# Antibody designs against a CheX-like chemotaxis phosphatase

The target was a CheX-like domain-containing chemotaxis phosphatase protein from Bacillota.

Target sequence: MDVKLINPFIDAIMNIMPQLGFQNVVKGKLSVGDQFVESKGITVLVGLTDQLRGNIAYNFTEATAMSIASKMMMGMPVATLDDLAQSAISELTNMVTGNAATRFEKDGLRVDISPPSLVVGEKFKLKVSSAKFLVVEMIADSLVIELNIGIE

Starting Fv, with heavy (HC) and light (LC) chains each numbered sequentially: VH: EVQLVESGGGLVQPGGSLRLSCAASGFSVSIFSMHWVRQAPGKGLEWVARINPYRGTTRYADSVKGRFTISADTSKNTAYLQMNSLRAEDTAVYYCARPYGFFPHLPEVLLYWGQGTLVTVSS VL: DIQMTQSPSSLSASVGDRVTITCRASQDITYRGIPGLAWYQQKPGKAPKLLIYWASNLQSGVPSRFSGSGSGTDFTLTISSLQPEDFATYYCQQSSDSSITFGQGTKVEIK

Predicted starting complex, target first:
């Protein structure tokens, strides 16, 4: 488990979230997960292939996802995780993962990413890795974005 | 602070070519769509082109289709408008603009504008 | 393409007057429940400035005397009490997946 493999994702969030209007973006808790993550409301799974292989799971509470979607949509109220809110969250994770992939390529590592897969609901278990994986909490204006990073 | 600065305008003969630049700061052109909007002297606003960096797509007004090409260079954080086969009716101030925020499948509104660059197409 | 028609093309008004400008789209411009309609102010020699987005939402920093209304094809910009700095040209704008179209403009002049 190489903690240097999480830095491109941290850097991607630190770059992207301020451009979407978030004023205070910081790294929070770093921890270790074991094989699975439990969805807290909506989870977006992205696969990595080529020279870096694995899965990234972006885990959000329903309230956090709705607040982020609202912010991305110029403050439009978001009352449910409808198709529009889900699309906003999916696009955010695609931006973050794509930015991280570009950062890996600058370090000489070719990485292909899959289209995002969304799971809506609580208490679903998603397999991130066959082994342990890194968990990083990123905090944007008090909203917690949990990254579950299973790269080998 | 978001800023857009256009350059490359000038006097050109009909049938000629010109390349406009829009230097961006305060954001990455790889994240947000970029637009060109023009205004002929004494006339209204006319949208010209859009590039969407995530979808890799471009869109053009019918009046410029086949003659103008919008592009972006992320290493220079700059958008471009290549204008070929210029006509007198292309004489205008050309603005670049960026929408507010990132809106999948929602109507775009143009929040940030440059000061414009004048293109004059005349013999 | 969706055509946008503003009315009137120009008007003369005094400070303190209530001003109403209309914009009609050639087809419904509602997208996912959101009207794809914005209003811009432009002063001579300056870039346009966003006033109203999605028909009725006031952009940050724009005075509350500006308001927008309407849906479907018919939209209105209202200035409740015209100020000296409001003498300008106003444009409506529609946005779709394929194109953006502006109205022809409404010039607001001092009487």
């Amino acid at each position: 488990m190489d903690v240097k493999l999480i830095n491109p994702f941290i850097d991607a969030i630190m770059n992207i979230m301020p451009q979407l209007g978030f004023q205070n973006v910081v790294k929070g808790k770093l921890s270790v997960g074991d094989q699975f993550v439990e969805s807290k409301g909506i989870t977006v799974l992205v696969g990595l292939t080529d020279q870096l292989r694995g899965n990234i799971a972006y885990n959000f509470t329903e309230a956090t996802a709705m607040s982020i979607a609202s912010k991305m949509m110029m403050g439009m109220p978001v009352a449910t995780l409808d198709d529009l809110a889900q699309s906003a969250i999916s696009e955010l994770t695609n931006m973050v993962t794509g930015n991280a992939a570009t950062r890996f390529e600058k370090d000489g590592l070719r990485v292909d990413i899959s289209p995002p897969s969304l799971v809506v609901g609580e208490k679903f278990k998603l397999k991130v890795s066959s082994a342990k994986f890194l968990v990083v909490e990123m905090i944007a204006d008090s909203l917690v974005i949990e990254l579950n990073i299973g790269i080998e | 602070e978001v800023q857009l600065v256009e350059s490359g305008g000038g006097l050109v003969q009909p049938g000629g070519s010109l390349r406009l630049s829009c230097a961006a700061s305060g954001f990455s052109v790889s994240i947000f769509s970029m637009h060109w909007v023009r205004q002929a002297p004494g006339k209204g606003l006319e949208w010209v082109a859009r590039i969407n960096p995530y979808r890799g797509t471009t869109r053009y007004a019918d009046s410029v289709k086949g003659r103008f090409t919008i592009s972006a260079d992320t290493s220079k954080n700059t958008a471009y408008l290549q204008m070929n086969s210029l006509r007198a009716e292309d004489t205008a101030v050309y603005y670049c603009a960026r929408p507010y925020g990132f809106f999948p499948h929602l109507p775009e509104v143009l929040l940030y504008w440059g000061q414009g660059t004048l293109v004059t197409v005349s013999s | 393409d969706i055509q946008m028609t503003q009315s009137p093309s120009s008007l003369s008004a005094s400070v303190g007057d209530r001003v109403t400008i209309t914009c009609r789209a050639s087809q419904d411009i509602t997208y996912r429940g959101i009207p794809g309609l914005a209003w811009y102010q432009q002063k001579p020699g300056k870039a346009p400035k966003l006033l109203i987005y999605w028909a009725s939402n006031l952009q940050s920093g724009v005075p509350s005397r500006f308001s927008g209304s309407g849906s479907g094809t018919d939209f209105t910009l209202t200035i409740s009490s015209l100020q000296p700095e409001d003498f300008a040209t106003y444009y409506c704008q529609q946005s779709s997946d394929s194109s953006i179209t502006f109205g022809q403009g409404t010039k607001v002049e001092i009487k």

All structures, and all calls on whether binding rose, fell or held, were computed rather than measured.

## LC Y53M

For LC Y53M, the model expected binding to fall. The tyrosine, a framework residue, had rested against M74 in a target loop, and the methionine made no consistent contact with the target. Aromatic rings pair well with methionine sulfur, so a flexible chain was probably a poor substitute. The starting Fv remained the working design.

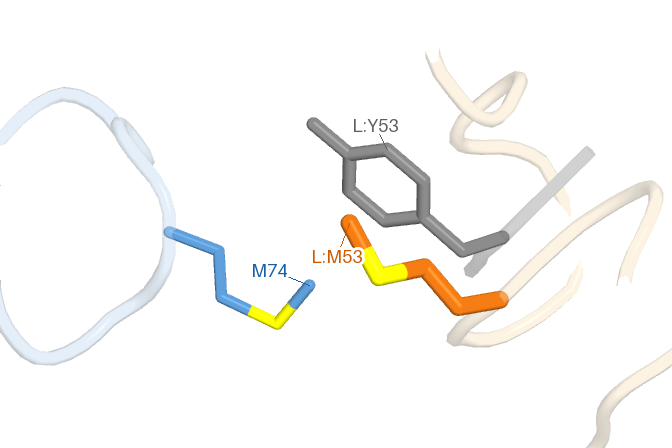
LC Y53M near target M74, with the old side chain in gray, the new one in orange and target residues in blue. Throughout, dashed lines are the polar contacts of just the one model drawn; a bond that most other predictions lack is treated as absent in the text.

## HC I31N, Y54F, L106W and LC Y53M

The variant with HC I31N, Y54F, L106W and LC Y53M was predicted to be a severely compromised binder and was dropped. HC I31 had lain against target I16 and Q19, HC Y54 against M95, and HC L106 against M73 and L84. The variant could not be placed reliably, so its contacts were unknown. A polar asparagine beside I16 or a bulky tryptophan beside M73 may have added to the cost already seen for LC Y53M.

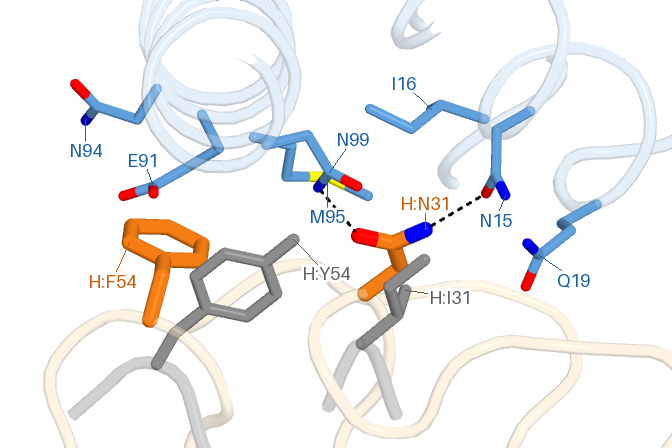
HC I31N and Y54F, with target residues including I16, Q19, E91 and M95.

## HC P104F

When HC P104F was introduced, the computed verdict was essentially no change. Proline and phenylalanine both packed against target E91 from CDR-H3. The larger ring found no new partner, which suggests that extra hydrophobic bulk had little to offer beside this acidic residue. The working design kept its proline.

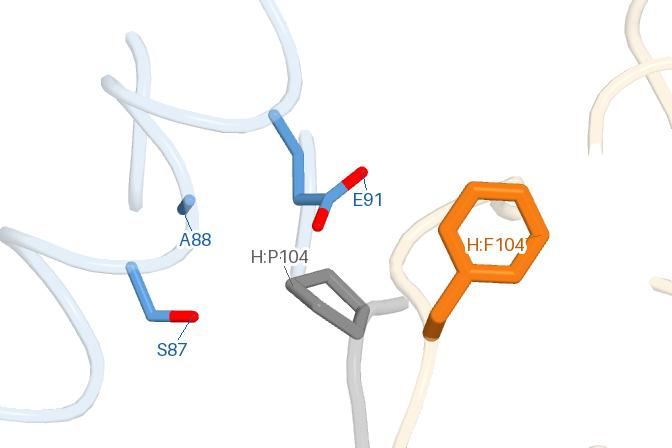
HC P104F beside target S87, A88 and E91.

## HC Y54R

Where HC Y54R was made, predicted affinity climbed. The CDR-H2 tyrosine had packed against target M95. Arginine kept that contact, also lay along E91 and formed a salt bridge with it. Its long aliphatic stem and charged tip suit a helical surface where a methionine sits next to a glutamate, which probably explains the gain. This became the working design.

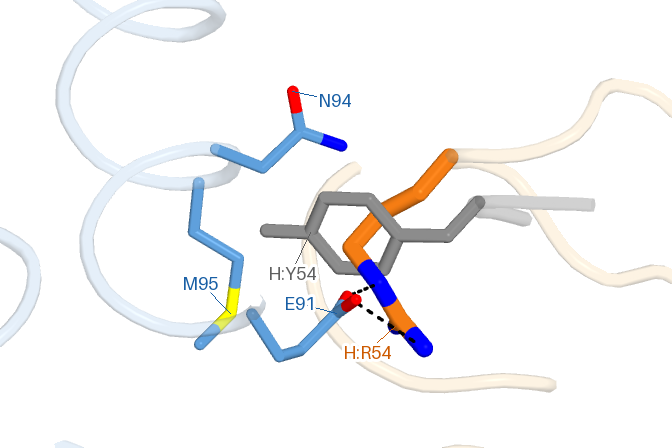
HC Y54R with target E91, N94 and M95.

## HC S28R, Y100E and LC R32K

For HC S28R, Y100E and LC R32K together, the model expected binding to fall sharply. HC S28 had made a backbone hydrogen bond to target Q19, whereas the arginine only grazed target T102. LC K32 lost the contact that arginine had made with L84, while HC E100 still lay against M74 as the tyrosine had. Losing holds in both CDR-H1 and CDR-L1 plausibly did the damage, although the swaps were not separated. None was kept.

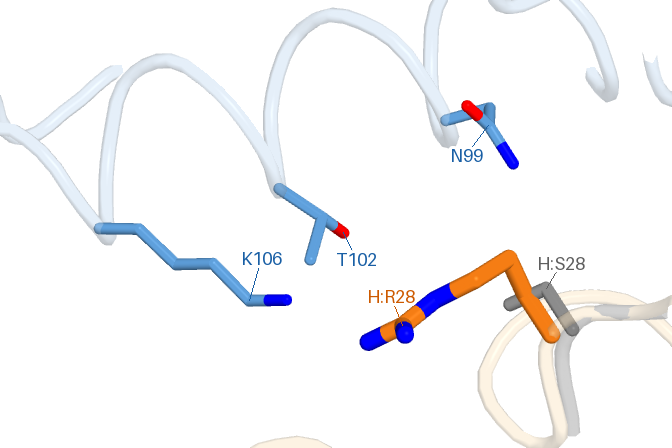
HC S28R near target N99, T102 and K106, with the old binder laid onto the new pose.

## HC I31V, F103W and LC Y53S

The variant carrying HC I31V, F103W and LC Y53S was modelled as a much poorer binder. In the working design, HC F103 sat among target M73, L84, S87 and A88, HC I31 touched I16, and LC Y53 touched M74. No dependable pose emerged after the swaps. Tryptophan may have been too large for the phenylalanine's site, while valine and serine both offered less nonpolar surface. The working design stood.

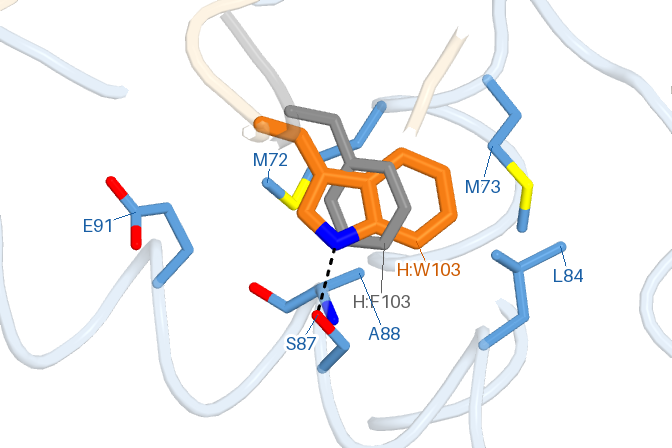
HC F103W among target M72, M73, L84, S87, A88 and E91.

## LC Y53L

With LC Y53L introduced, the computed verdict was impairment. Leucine still packed against target M74, so the contacts alone did not explain the loss. Taken with LC Y53M, the result suggested that a nonpolar chain could not replace the tyrosine's flat ring or its hydroxyl. Tyrosine stayed.

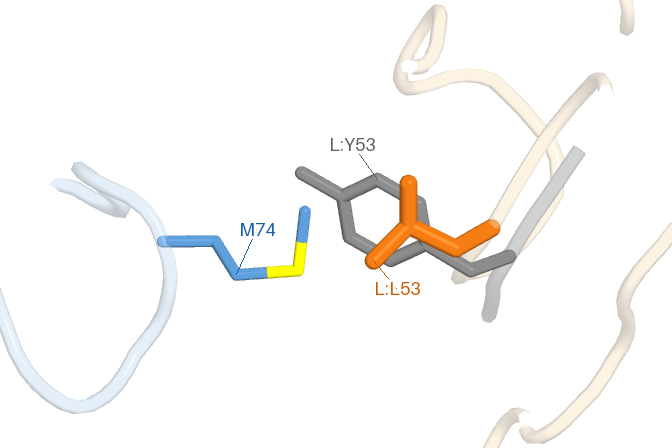
LC Y53L next to target M74.

## HC F27P, F103S, P104T and L106F

Where HC F27P, F103S, P104T and L106F were made, predicted affinity dropped steeply, and the set was discarded. HC F27 had only brushed target Q19, but the other positions had covered M73, L84, S87, A88 and E91. The model could not settle on a placement for the variant. Serine would leave the F103 site largely empty, and adding one proline while removing another may have reshaped both loops.

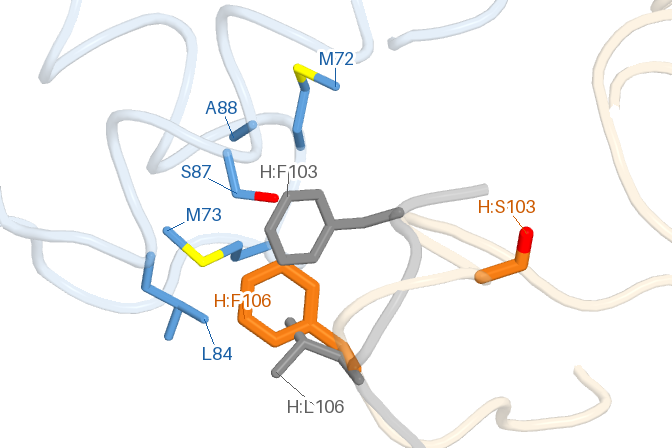
HC F103S and L106F near target M72, M73, L84, S87 and A88, with the variant laid onto the earlier design's pose.

## HC Y100F, F102M and LC R32K, Y53I

For HC Y100F, F102M and LC R32K, Y53I, the model expected weaker binding. HC F100 and LC I53 both stayed against target M74. HC F102 had packed on L20, M72 and M95, but methionine left L20 and M72 and lay on E91 and M95. LC K32 kept only a glancing touch on L84.

Elsewhere, HC F103 picked up M72 and HC R54 stopped packing against E91. The loss may have reflected this rearrangement, the removal of LC Y53, or both. The working design was unchanged.

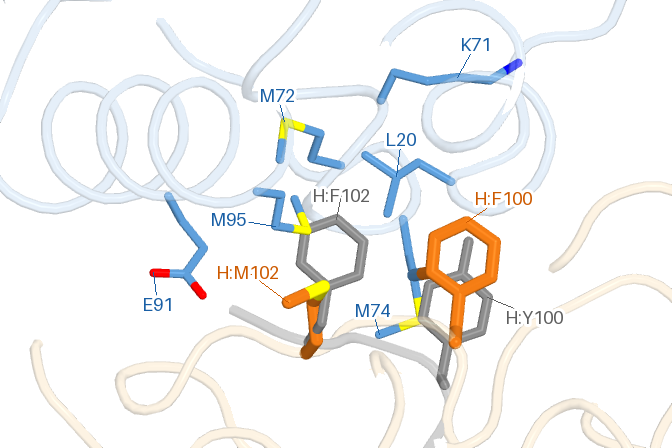
HC F102M and Y100F, with target residues including L20, M72, M74, E91 and M95.

## HC I31L, Y100K and L106I

The variant with HC I31L, Y100K and L106I behaved in the model as an improved binder. HC I31 had touched only target I16 in the working design, whereas leucine reached I16, Q19 and M95. HC K100 preserved the M74 contact, presumably through its aliphatic stem. HC I106 kept M73 but gave up L84, and HC F103 gained E91.

Leucine branches farther from the backbone than isoleucine, which may have helped it span this patch, but no swap was tested alone. All three entered the working design.

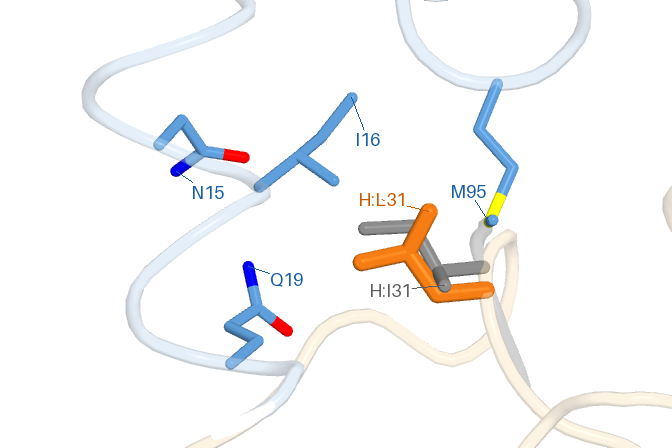
HC I31L with target N15, I16, Q19 and M95.

## HC S28L, L31E and I106N

When HC S28L, L31E and I106N were introduced, the computed verdict was severe impairment. HC L28 lost the backbone hydrogen bond to target Q19 and rested on N99. HC E31 kept M95 and hydrogen-bonded to N99, but left I16 and Q19. HC N106 no longer held M73.

New contacts from HC R54 to target N94 and from HC H105 to L84 did not compensate. CDR-H1 appeared to have slid off its site, and polar side chains probably suited the I16 and M73 surfaces poorly. The swaps were not kept.

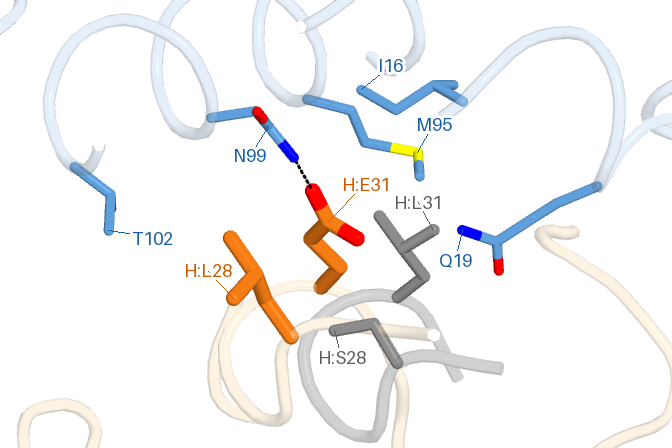
HC L31E and S28L with target I16, Q19, M95, N99 and T102.

## HC F27P, F32L, K100R and P104I

Where HC F27P, F32L, K100R and P104I were made, modelled affinity fell a long way. HC F27 and F32 had only skimmed target Q19, while HC K100 lay on M74 and HC P104 on E91. The variant had no trustworthy pose. Such light contacts hardly explained the size of the loss, so the phenylalanines may have been supporting the shape of CDR-H1. The working design stayed in place.

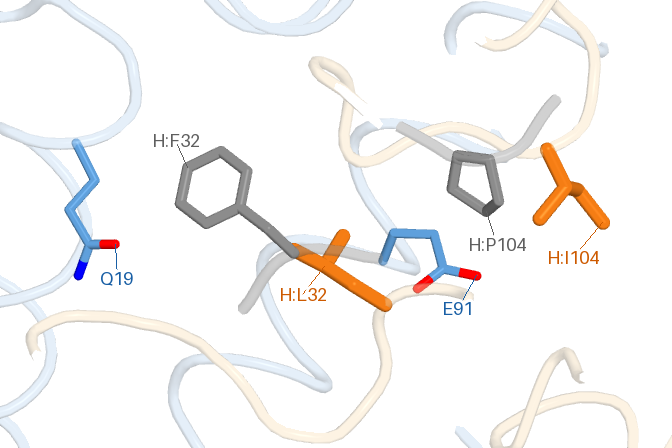
HC P104I and F32L near target Q19 and E91.

## HC R55D, F102V and LC N57R

For HC R55D, F102V and LC N57R, the model expected binding to rise. HC V102 reached the same target residues as the phenylalanine had, L20, M72 and M95, so a compact branched side chain seemed sufficient there. HC D55 gave up a salt bridge that R55 had made with E91, and LC position 57 had no lasting target contact before or after.

On target M76, LC W54 gained a contact, while LC Y53 lost its contact with M74. These changes did not clearly account for the improvement. The three swaps were carried into the working design together.

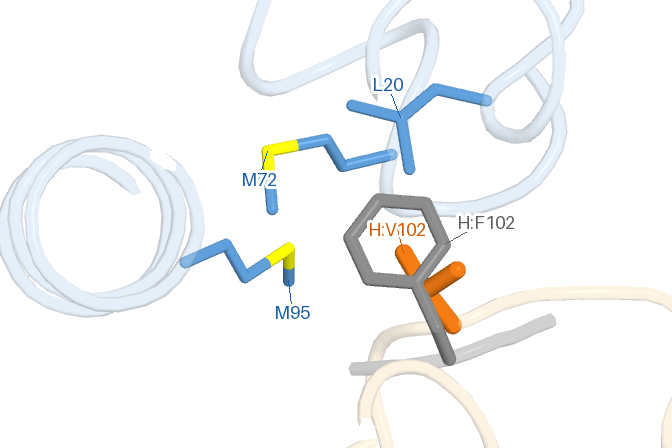
HC F102V with target L20, M72 and M95.

## HC F27Y, F32L and LC R32L

The variant with HC F27Y, F32L and LC R32L was predicted to be a greatly weakened binder and was set aside. In the working design, LC R32 formed a salt bridge with target D83 and packed against L84, while the HC phenylalanines were at the fringe of Q19. The variant's position on the target was uncertain. Leucine could not pair with D83, and the HC swaps may also have disturbed CDR-H1.

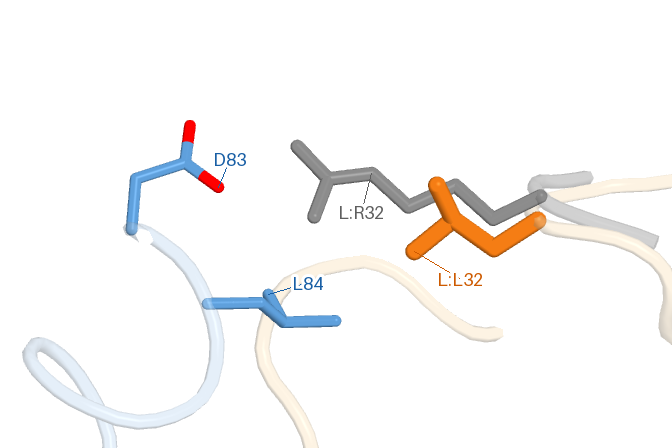
LC R32L near target D83 and L84, with the variant laid onto the earlier design's pose.

## HC S28T, E108S, V109P and LC S96A

With HC S28T, E108S, V109P and LC S96A introduced, the computed verdict was improvement. HC T28 preserved the serine's hydrogen bonding to target Q19, including the backbone bond. HC E108 had made no regular contact and HC V109 had only grazed M74, but serine and proline both packed against that methionine. LC position 96 stayed out of steady contact.

Removing a charge and stiffening CDR-H3 may have let the loop settle on M74, though the individual contributions were unresolved. All four swaps were kept.

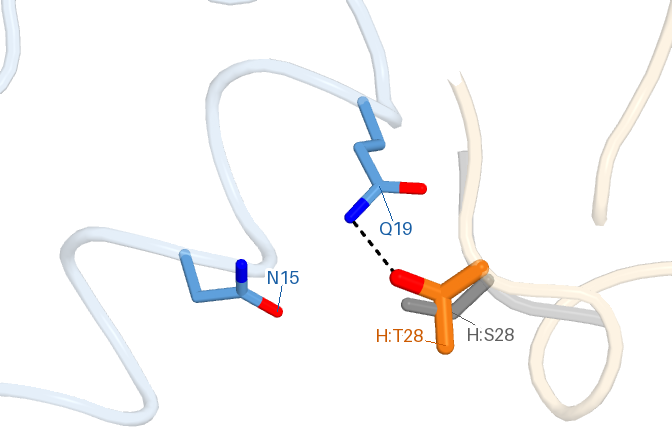
HC S28T with target N15 and Q19.

## The resulting design

That last variant was the best overall, with a confidently modelled interface and far better predicted binding than the start. It carried HC S28T, I31L, Y54R, R55D, Y100K, F102V, L106I, E108S and V109P, plus LC N57R and S96A.

Final sequence: VH: EVQLVESGGGLVQPGGSLRLSCAASGFTVSLFSMHWVRQAPGKGLEWVARINPRDGTTRYADSVKGRFTISADTSKNTAYLQMNSLRAEDTAVYYCARPKGVFPHIPSPLLYWGQGTLVTVSS VL: DIQMTQSPSSLSASVGDRVTITCRASQDITYRGIPGLAWYQQKPGKAPKLLIYWASRLQSGVPSRFSGSGSGTDFTLTISSLQPEDFATYYCQQSADSSITFGQGTKVEIK

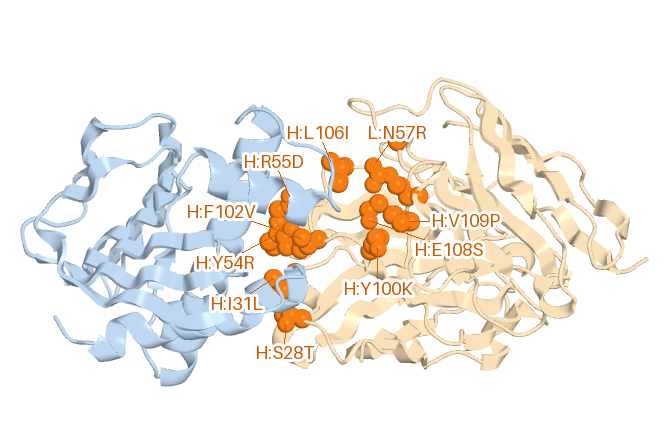
The whole final complex, with the target in pale blue, the binder in pale orange and side chains that differ from the start as orange spheres.

## What the target wants from a binder

The predictions favored nonpolar cover over a methionine-rich surface. HC F103 supplied an aromatic ring against target M72, M73, L84, S87, A88 and E91. Aliphatic side chains surrounded it: HC L31 on I16, Q19 and M95, HC V102 on L20, M72 and M95, and HC I106 on M73. The target's loop methionines were covered by HC K100, S108 and P109 on M74, LC I34 on M76, and LC W54 on both.

For polar contacts, the predictions favored arginines that could both pack and pair with an acid, with HC R54 at target E91 and LC R32 at D83. They also favored a small hydroxyl residue at HC 28, next to Q19. Of the retained swaps, only HC Y54R was shown to help on its own.

The predictions disfavored replacing LC Y53 with methionine or leucine, and a ring at HC 104 added nothing. Other cautions came from combined swaps and were less certain: avoid long side chains at HC 28, polar ones at HC 31 and 106, a much larger or smaller residue at HC 103, and replacement of HC F27, HC F32 or LC R32.